# Tuning a minibinder against a Sinorhizobium DUF924 protein

The target is a DUF924 domain-containing protein from Sinorhizobium, possibly just one domain of it, and the binder is a helical miniprotein of 79 residues.

Target: MSTTSGGRTRAIGLRLLLFDQLPRNMYRGSPLAFATDGLALREAQLAIGASADMAVPPEWRAFFYMPFEHSENLADQTTAVKLFTELGEPNYLDYAIRHRQVIEQFGRFPHRNAIVGRRSTSAEEAYLAQPGAGF

Starting design: MDAKEELFKRIAKLPLKNPKKEKKLIKLLLELLKLFKKLRNPEKKKNPKKIKKFKSKIKKSFAKIKKFVKDYEKEEEKQ

Predicted complex (target, then binder):
Amino acid sequence: MSTTSGGRTRAIGLRLLLFDQLPRNMYRGSPLAFATDGLALREAQLAIGASADMAVPPEWRAFFYMPFEHSENLADQTTAVKLFTELGEPNYLDYAIRHRQVIEQFGRFPHRNAIVGRRSTSAEEAYLAQPGAGF
Amino acid sequence: MDAKEELFKRIAKLPLKNPKKEKKLIKLLLELLKLFKKLRNPEKKKNPKKIKKFKSKIKKSFAKIKKFVKDYEKEEEKQ
């Protein structure tokens, strides 16, 4: 009689808030916003592999999947779209598809370029000039 | 290393054994997240009184989290 799976799920959820969600909101405009993305993605990969996301209500599962859509790796983006398709929330899926389209086009998120000291290409500059670029 | 990063590192190391306390800590972190999202809203930058109010709420939220973590660490040391 063990409750260890419930404890593991809560611990994963807490670490995802710390690594993925809070830095983006606390450090907007700074490279620190992205500094723990690798840790968040690793936690999310482990959680999905153990089906820990299925132990939380659907409205909380999005936090488990967001690290994938924040990755500049196309395979992770495809995983995000698959997970949000299965979740069945149209707004989350729309955002996941929009994120993947940017990575398909540029191989990275151009809105991060100035923040992390990356030079934008001319195509990326044209993208950034559009209203709503960078989500 | 600022105090907020150090606090988050302490939270990441907590042995989360008590479901009630774990749920409360998550709720406190979600409340902090909501406050930062409101502070980062571009429309809020045009109202200095709202900015100051949210910064004060953020300071209080960190204080609650710090106290919770200290109390939790003390209880774990007794075990």
């Amino acid at each position: 009689m063990s409750t260890t799976s419930g404890g593991r799920t809560r611990a994963i959820g807490l670490r995802l808030l710390l690594f993925d969600q809070l830095p983006r909101n606390m450090y907007r405009g700074s490279p620190l916003a992205f500094a723990t993305d690798g840790l968040a993605l690793r936690e999310a990969q482990l959680a999905i592999g153990a089906s820990a996301d299925m132990a939380v209500p659907p409205e909380w599962r999005a936090f488990f999947y967001m690290p994938f859509e924040h990755s500049e790796n196309l395979a992770d983006q495809t995983t995000a779209v698959k997970l949000f398709t299965e979740l069945g929330e149209p707004n989350y899926l729309d955002y996941a598809i929009r994120h993947r389209q940017v990575i398909e086009q540029f191989g990275r998120f151009p809105h991060r370029n100035a923040i992390v000291g990356r030079r934008s290409t001319s195509a990326e500059e044209a993208y950034l000039a559009q209203p709503g670029a960078g989500f | 290393m600022d105090a907020k990063e150090e606090l988050f590192k302490r939270i990441a190391k907590l042995p989360l054994k008590n479901p009630k306390k774990e749920k409360k800590l998550i709720k406190l972190l979600l409340e902090l997240l909501k406050l930062f999202k409101k502070l980062r809203n571009p429309e809020k930058k045009k109202n200095p009184k709202k900015i100051k109010k949210f910064k004060s709420k953020i300071k209080k939220s960190f204080a609650k989290i710090k106290k919770f973590v200290k109390d939790y660490e003390k209880e774990e040391e007794k075990q």

The binder lays its first two helices against a largely helical, hydrophobic surface. Its F8, I11, L25, I26 and L29 cover the target's L14 and L18, while its L33 and F36 sit by the target's N25. At the edges, binder E22 forms a salt bridge with target R10, and binder R40 lies near target R28. All structures here are predictions, and every effect on binding is a computed judgment of the interface, not a measurement.

## Trial 1: L33A

With L33A applied, binding is predicted to weaken. The leucine, on the binder's second helix, rests against the target's Q21, L22 and N25, and with alanine there is no reliable pose. A methyl group is probably too short to fill that space. The starting design remains the current lead.

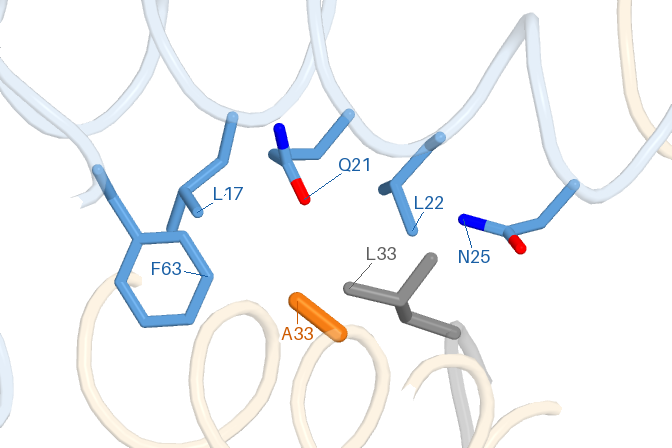
L33A near target Q21, L22 and N25, with the old side chain in gray, the new one in orange and target residues in blue. Here and below, any dashes link polar atoms that lie close in one sampled model; the text counts only contacts that most of the models share.

## Trial 2: L25I

After L25I, predicted affinity is higher. Both isomers touch target L14 from the second helix. Elsewhere, binder D2 and A12 pick up target Y27 and F19, while binder L16 and P19 let go of target A11 and R10. The branching of isoleucine may reseat the binder a little. This variant becomes the current lead.

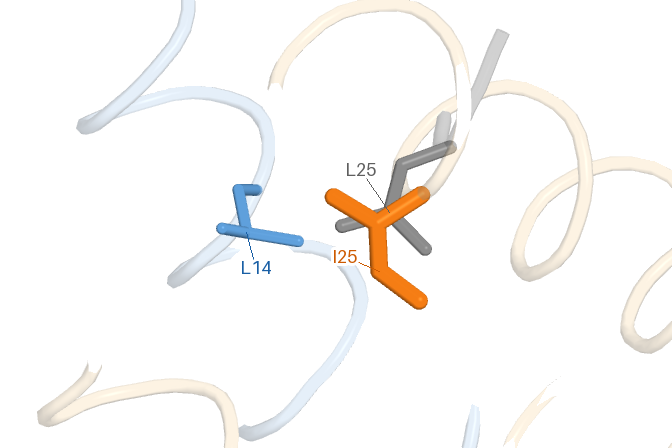
L25I beside target L14.

## Trial 3: F8W/I26D

The computed effect of F8W/I26D on binding is strongly negative, and no dependable pose emerges. In the current lead, F8 on the first helix lies against target L18, L22 and M26, and I26 on the second against target R10, L14 and W60. Tryptophan adds bulk and aspartate puts a charge on a mostly greasy surface, so either could be responsible. Both are dropped.

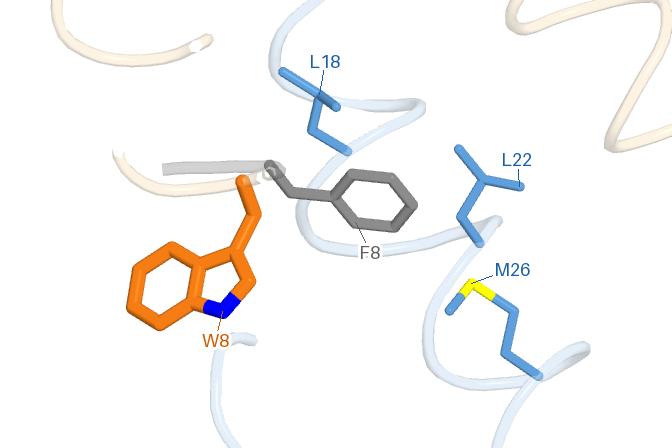
F8W, with the variant laid onto the earlier design's pose, near target L18, L22 and M26.

## Trial 4: K9M

Engineered into the current lead, K9M tightens modelled binding. The lysine, on the first helix, has no consistent partner, whereas methionine reaches the target's F19 and L39. A flexible, uncharged chain plausibly suits this hydrophobic patch better. The substitution is carried forward.

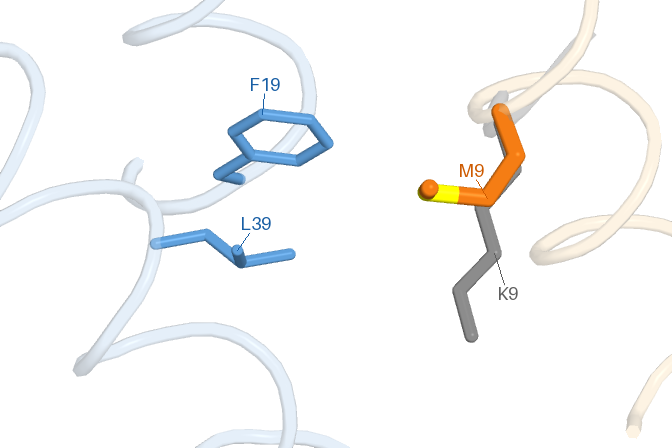
K9M with target F19 and L39.

## Trial 5: F8Y

Once F8Y is introduced, the design is expected to be a much weaker binder. Phenylalanine nestles among target L18, L22 and M26, but the tyrosine variant cannot be placed with confidence. The only difference is a hydroxyl, which suggests that the site lacks either room or a polar partner for it. F8 stays.

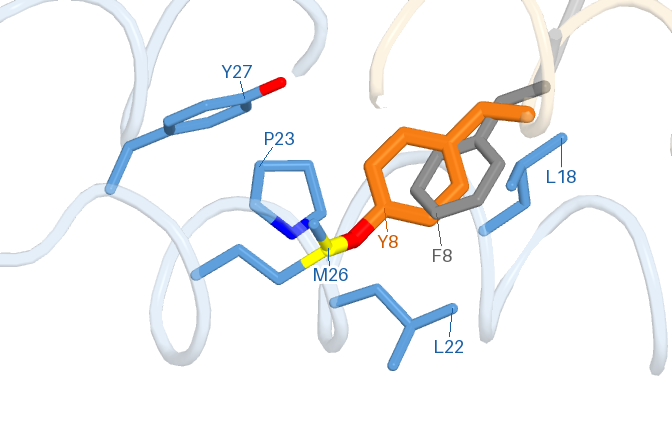
F8Y among target L18, L22, P23, M26 and Y27.

## Trial 6: F36Y/R40G

Against the current lead, F36Y/R40G computes as positive for binding. Both positions lie on the second helix. Tyrosine keeps the phenylalanine's contacts with target N25 and M26. Glycine gives up the arginine's hydrogen bond to N25, but also removes a positive charge beside target R28, which it only grazes. Binder E5 gains target Y27 and L32, and binder F62 leaves M26.

Relief of charge repulsion is a reasonable guess, though neither substitution is tested alone. Both join the current lead.

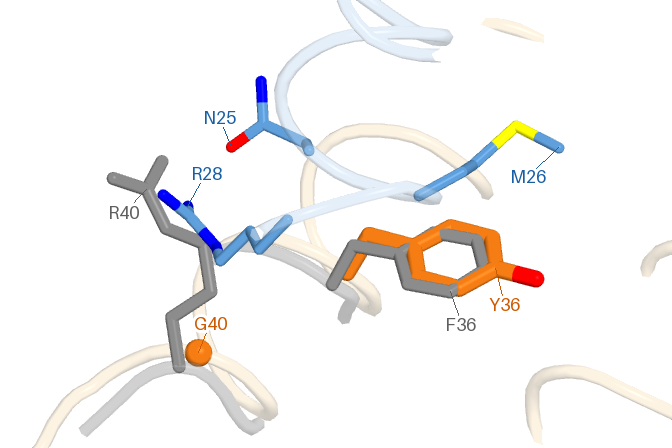
F36Y/R40G near target N25, M26 and R28.

## Trial 7: A12T/L32E

When A12T/L32E is applied, predicted binding weakens sharply. On the first helix, threonine still touches target F19, but the alanine's backbone hydrogen bond to target R15 disappears, as does the contact between binder M9 and F19. On the second helix, the binder's L32 rests on target L22, whereas glutamate finds no stable partner. Crowding and lost hydrophobic cover could each contribute. Neither substitution is kept.

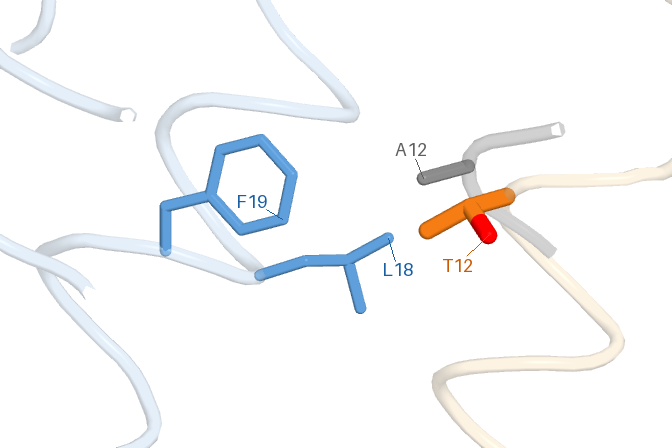
A12T beside target L18 and F19.

## Trial 8: E5L

After E5L, the modelled affinity rises. Glutamate, early in the first helix, already lies against the target's Y27 and L32. Leucine keeps both and adds target P23, presumably matching these largely nonpolar neighbours better than a carboxylate. Binder D2, M9 and F62 also gain contacts with target L32, L39 and M26, respectively. This is the new current lead.

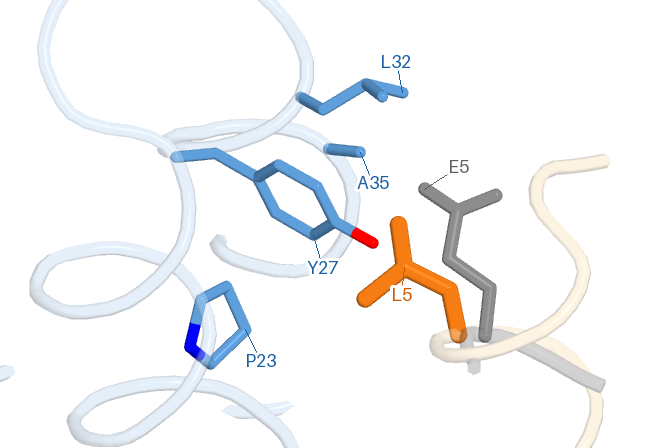
E5L near target P23, Y27, L32 and A35.

## Trial 9: L5A

The predicted effect of L5A on binding is negative. Alanine loses the target's P23 and L32 and merely brushes its Y27. Leucine's advantage therefore seems to involve filling this patch as well as lacking a charge. L5 is retained.

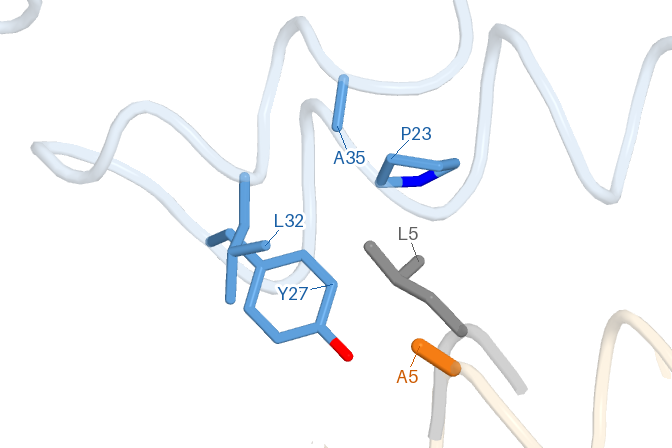
L5A near target P23, Y27, L32 and A35.

## Trial 10: A12L

Built into the current lead, A12L loosens predicted binding. Leucine touches more of the target, lying against R15, L18 and F19, but the backbone hydrogen bond to R15 is gone. Binder D2, L5 and M9 also lose contacts, although binder L16 and L30 gain some. As with threonine, a larger side chain may hold the first helix away from the surface. A12 stays.

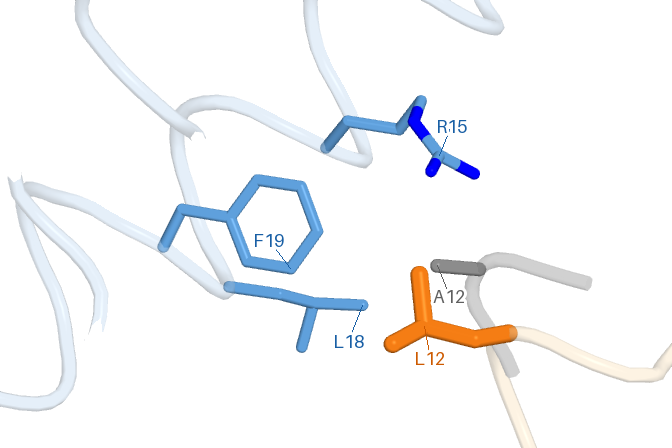
A12L against target R15, L18 and F19.

## Trial 11: I26L

Once I26L is introduced, the design is expected to bind about as well as before. Leucine keeps target L14 but loses target R10, and binder L29 picks up L14 as binder I11 releases it. The hydrophobic cover appears simply to be redistributed. The current lead is unchanged.

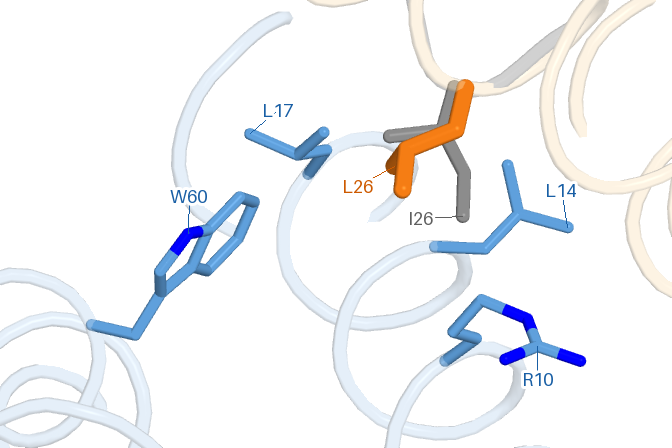
I26L near target R10, L14, L17 and W60.

## Trial 12: L30M

Compared with the current lead, L30M is essentially flat for computed binding. From the second helix, methionine meets the same target residues as leucine, L17 and W60, so either nonpolar chain seems adequate. L30 remains.

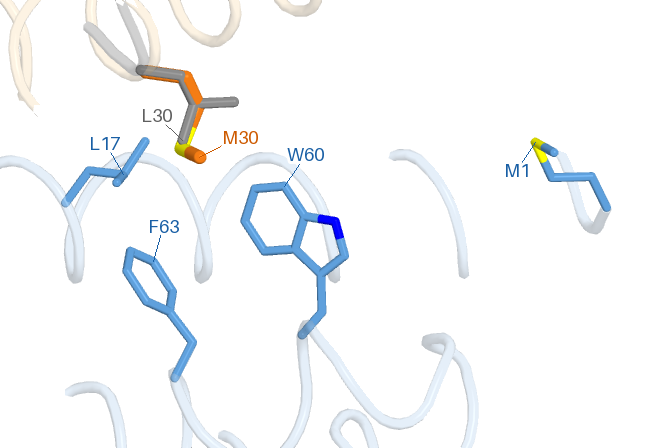
L30M near target M1, L17, W60 and F63.

## Trial 13: F8L

With F8L applied, predicted binding holds about steady. Leucine retains target L18, L22 and M26 and adds P23. Nearby, binder L5 loses target P23 and L32 but forms a backbone hydrogen bond to target Y27. Position 8 apparently needs no aromatic ring, provided the side chain is nonpolar and fits. The current lead keeps F8.

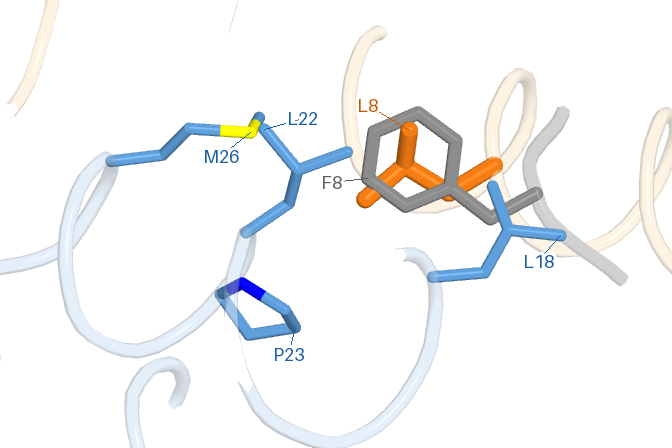
F8L among target L18, L22, P23 and M26.

## Trial 14: P19S

After P19S, the expected affinity is about the same. Near the start of the second helix, proline and serine both only skim target R10, which probably explains the indifference. The substitution is not adopted.

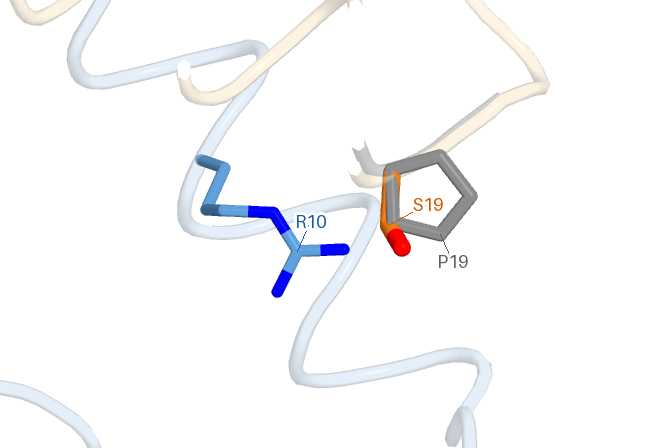
P19S near target R10.

## Trial 15: Y36P

The modelled effect of Y36P on binding is severely negative. Proline keeps target M26 but loses N25, and binder K37 and K4 come away from N25 and M26, respectively. New contacts with target Y27 do not compensate. Proline removes the aromatic ring and cannot donate a backbone hydrogen bond, so it may also distort the second helix. Y36 stays.

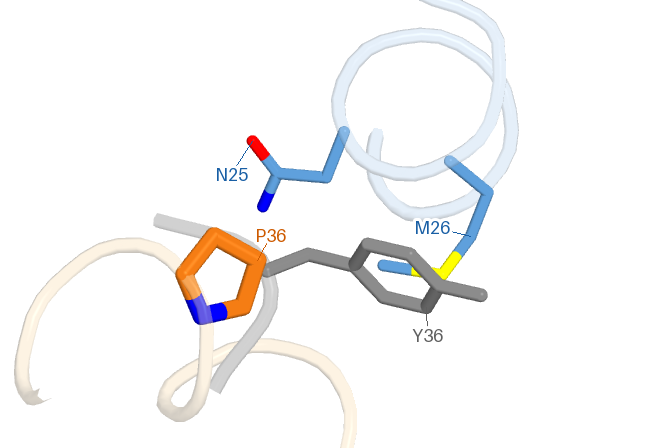
Y36P beside target N25 and M26.

## Trial 16: L29Y

Placed in the current lead, L29Y greatly loosens predicted binding. Leucine, on the second helix, sits against target L18 and L22, and tyrosine touches these plus L14. However, binder L5 loses target L32, and binder E22 no longer lies against target R10. The bulky, polar-tipped ring probably disturbs the fit at the centre of the interface. It is discarded.

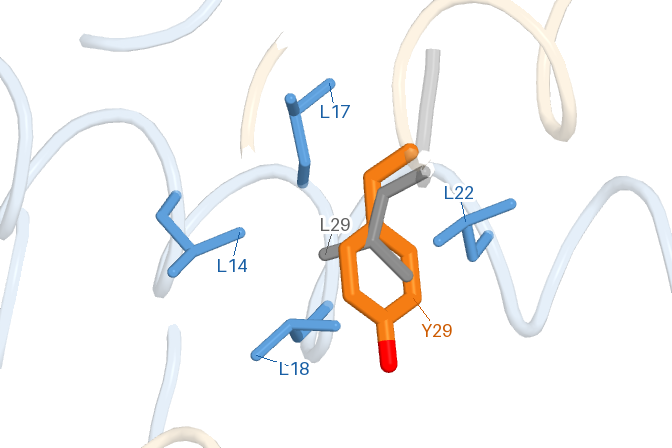
L29Y against target L14, L17, L18 and L22.

## The best design

The overall best is the design from trial 8, carrying E5L/K9M/L25I/F36Y/R40G. It is predicted to bind far better than the start, with a confidently modelled interface.

Final design: MDAKLELFMRIAKLPLKNPKKEKKIIKLLLELLKLYKKLGNPEKKKNPKKIKKFKSKIKKSFAKIKKFVKDYEKEEEKQ

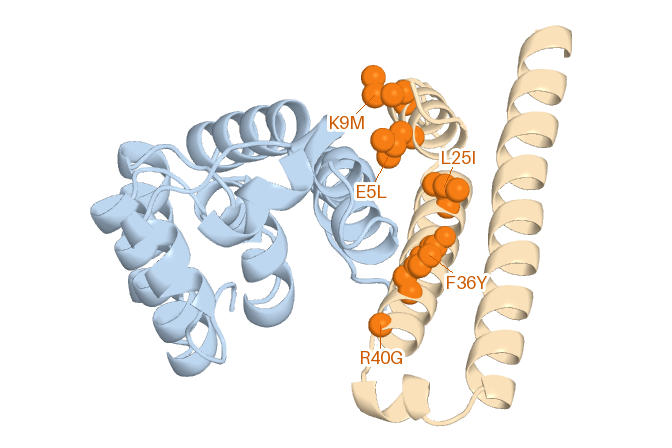
The whole final complex, with the target in pale blue, the binder in pale orange and side chains that differ from the start as orange spheres.

## What this target wants

The predictions favor close-fitting nonpolar side chains over the target's L14, L18, L22 and M26. On the binder, that means phenylalanine or leucine at 8, isoleucine at 25, isoleucine or leucine at 26, and leucine at 29 and 33. Leucine or methionine serves at 30, against target L17 and W60.

At the rim, they favor binder L5 against target P23, Y27 and L32, and binder M9 against target F19 and L39. A small residue at 12 preserves the backbone hydrogen bond to target R15. An aromatic at 36 covers target N25 and M26, with tyrosine favored only as tested alongside glycine at 40. The salt bridge from binder E22 to target R10 is present in the best design but is never tested directly.

The predictions argue against tyrosine at 8 or 29, proline at 36, extra bulk at 12, and trimming 5 or 33 to alanine. Acidic residues at 26 or 32 are suspect, though each appears only with a second substitution. Touching more of the target helps little here if the larger side chain unsettles its neighbours.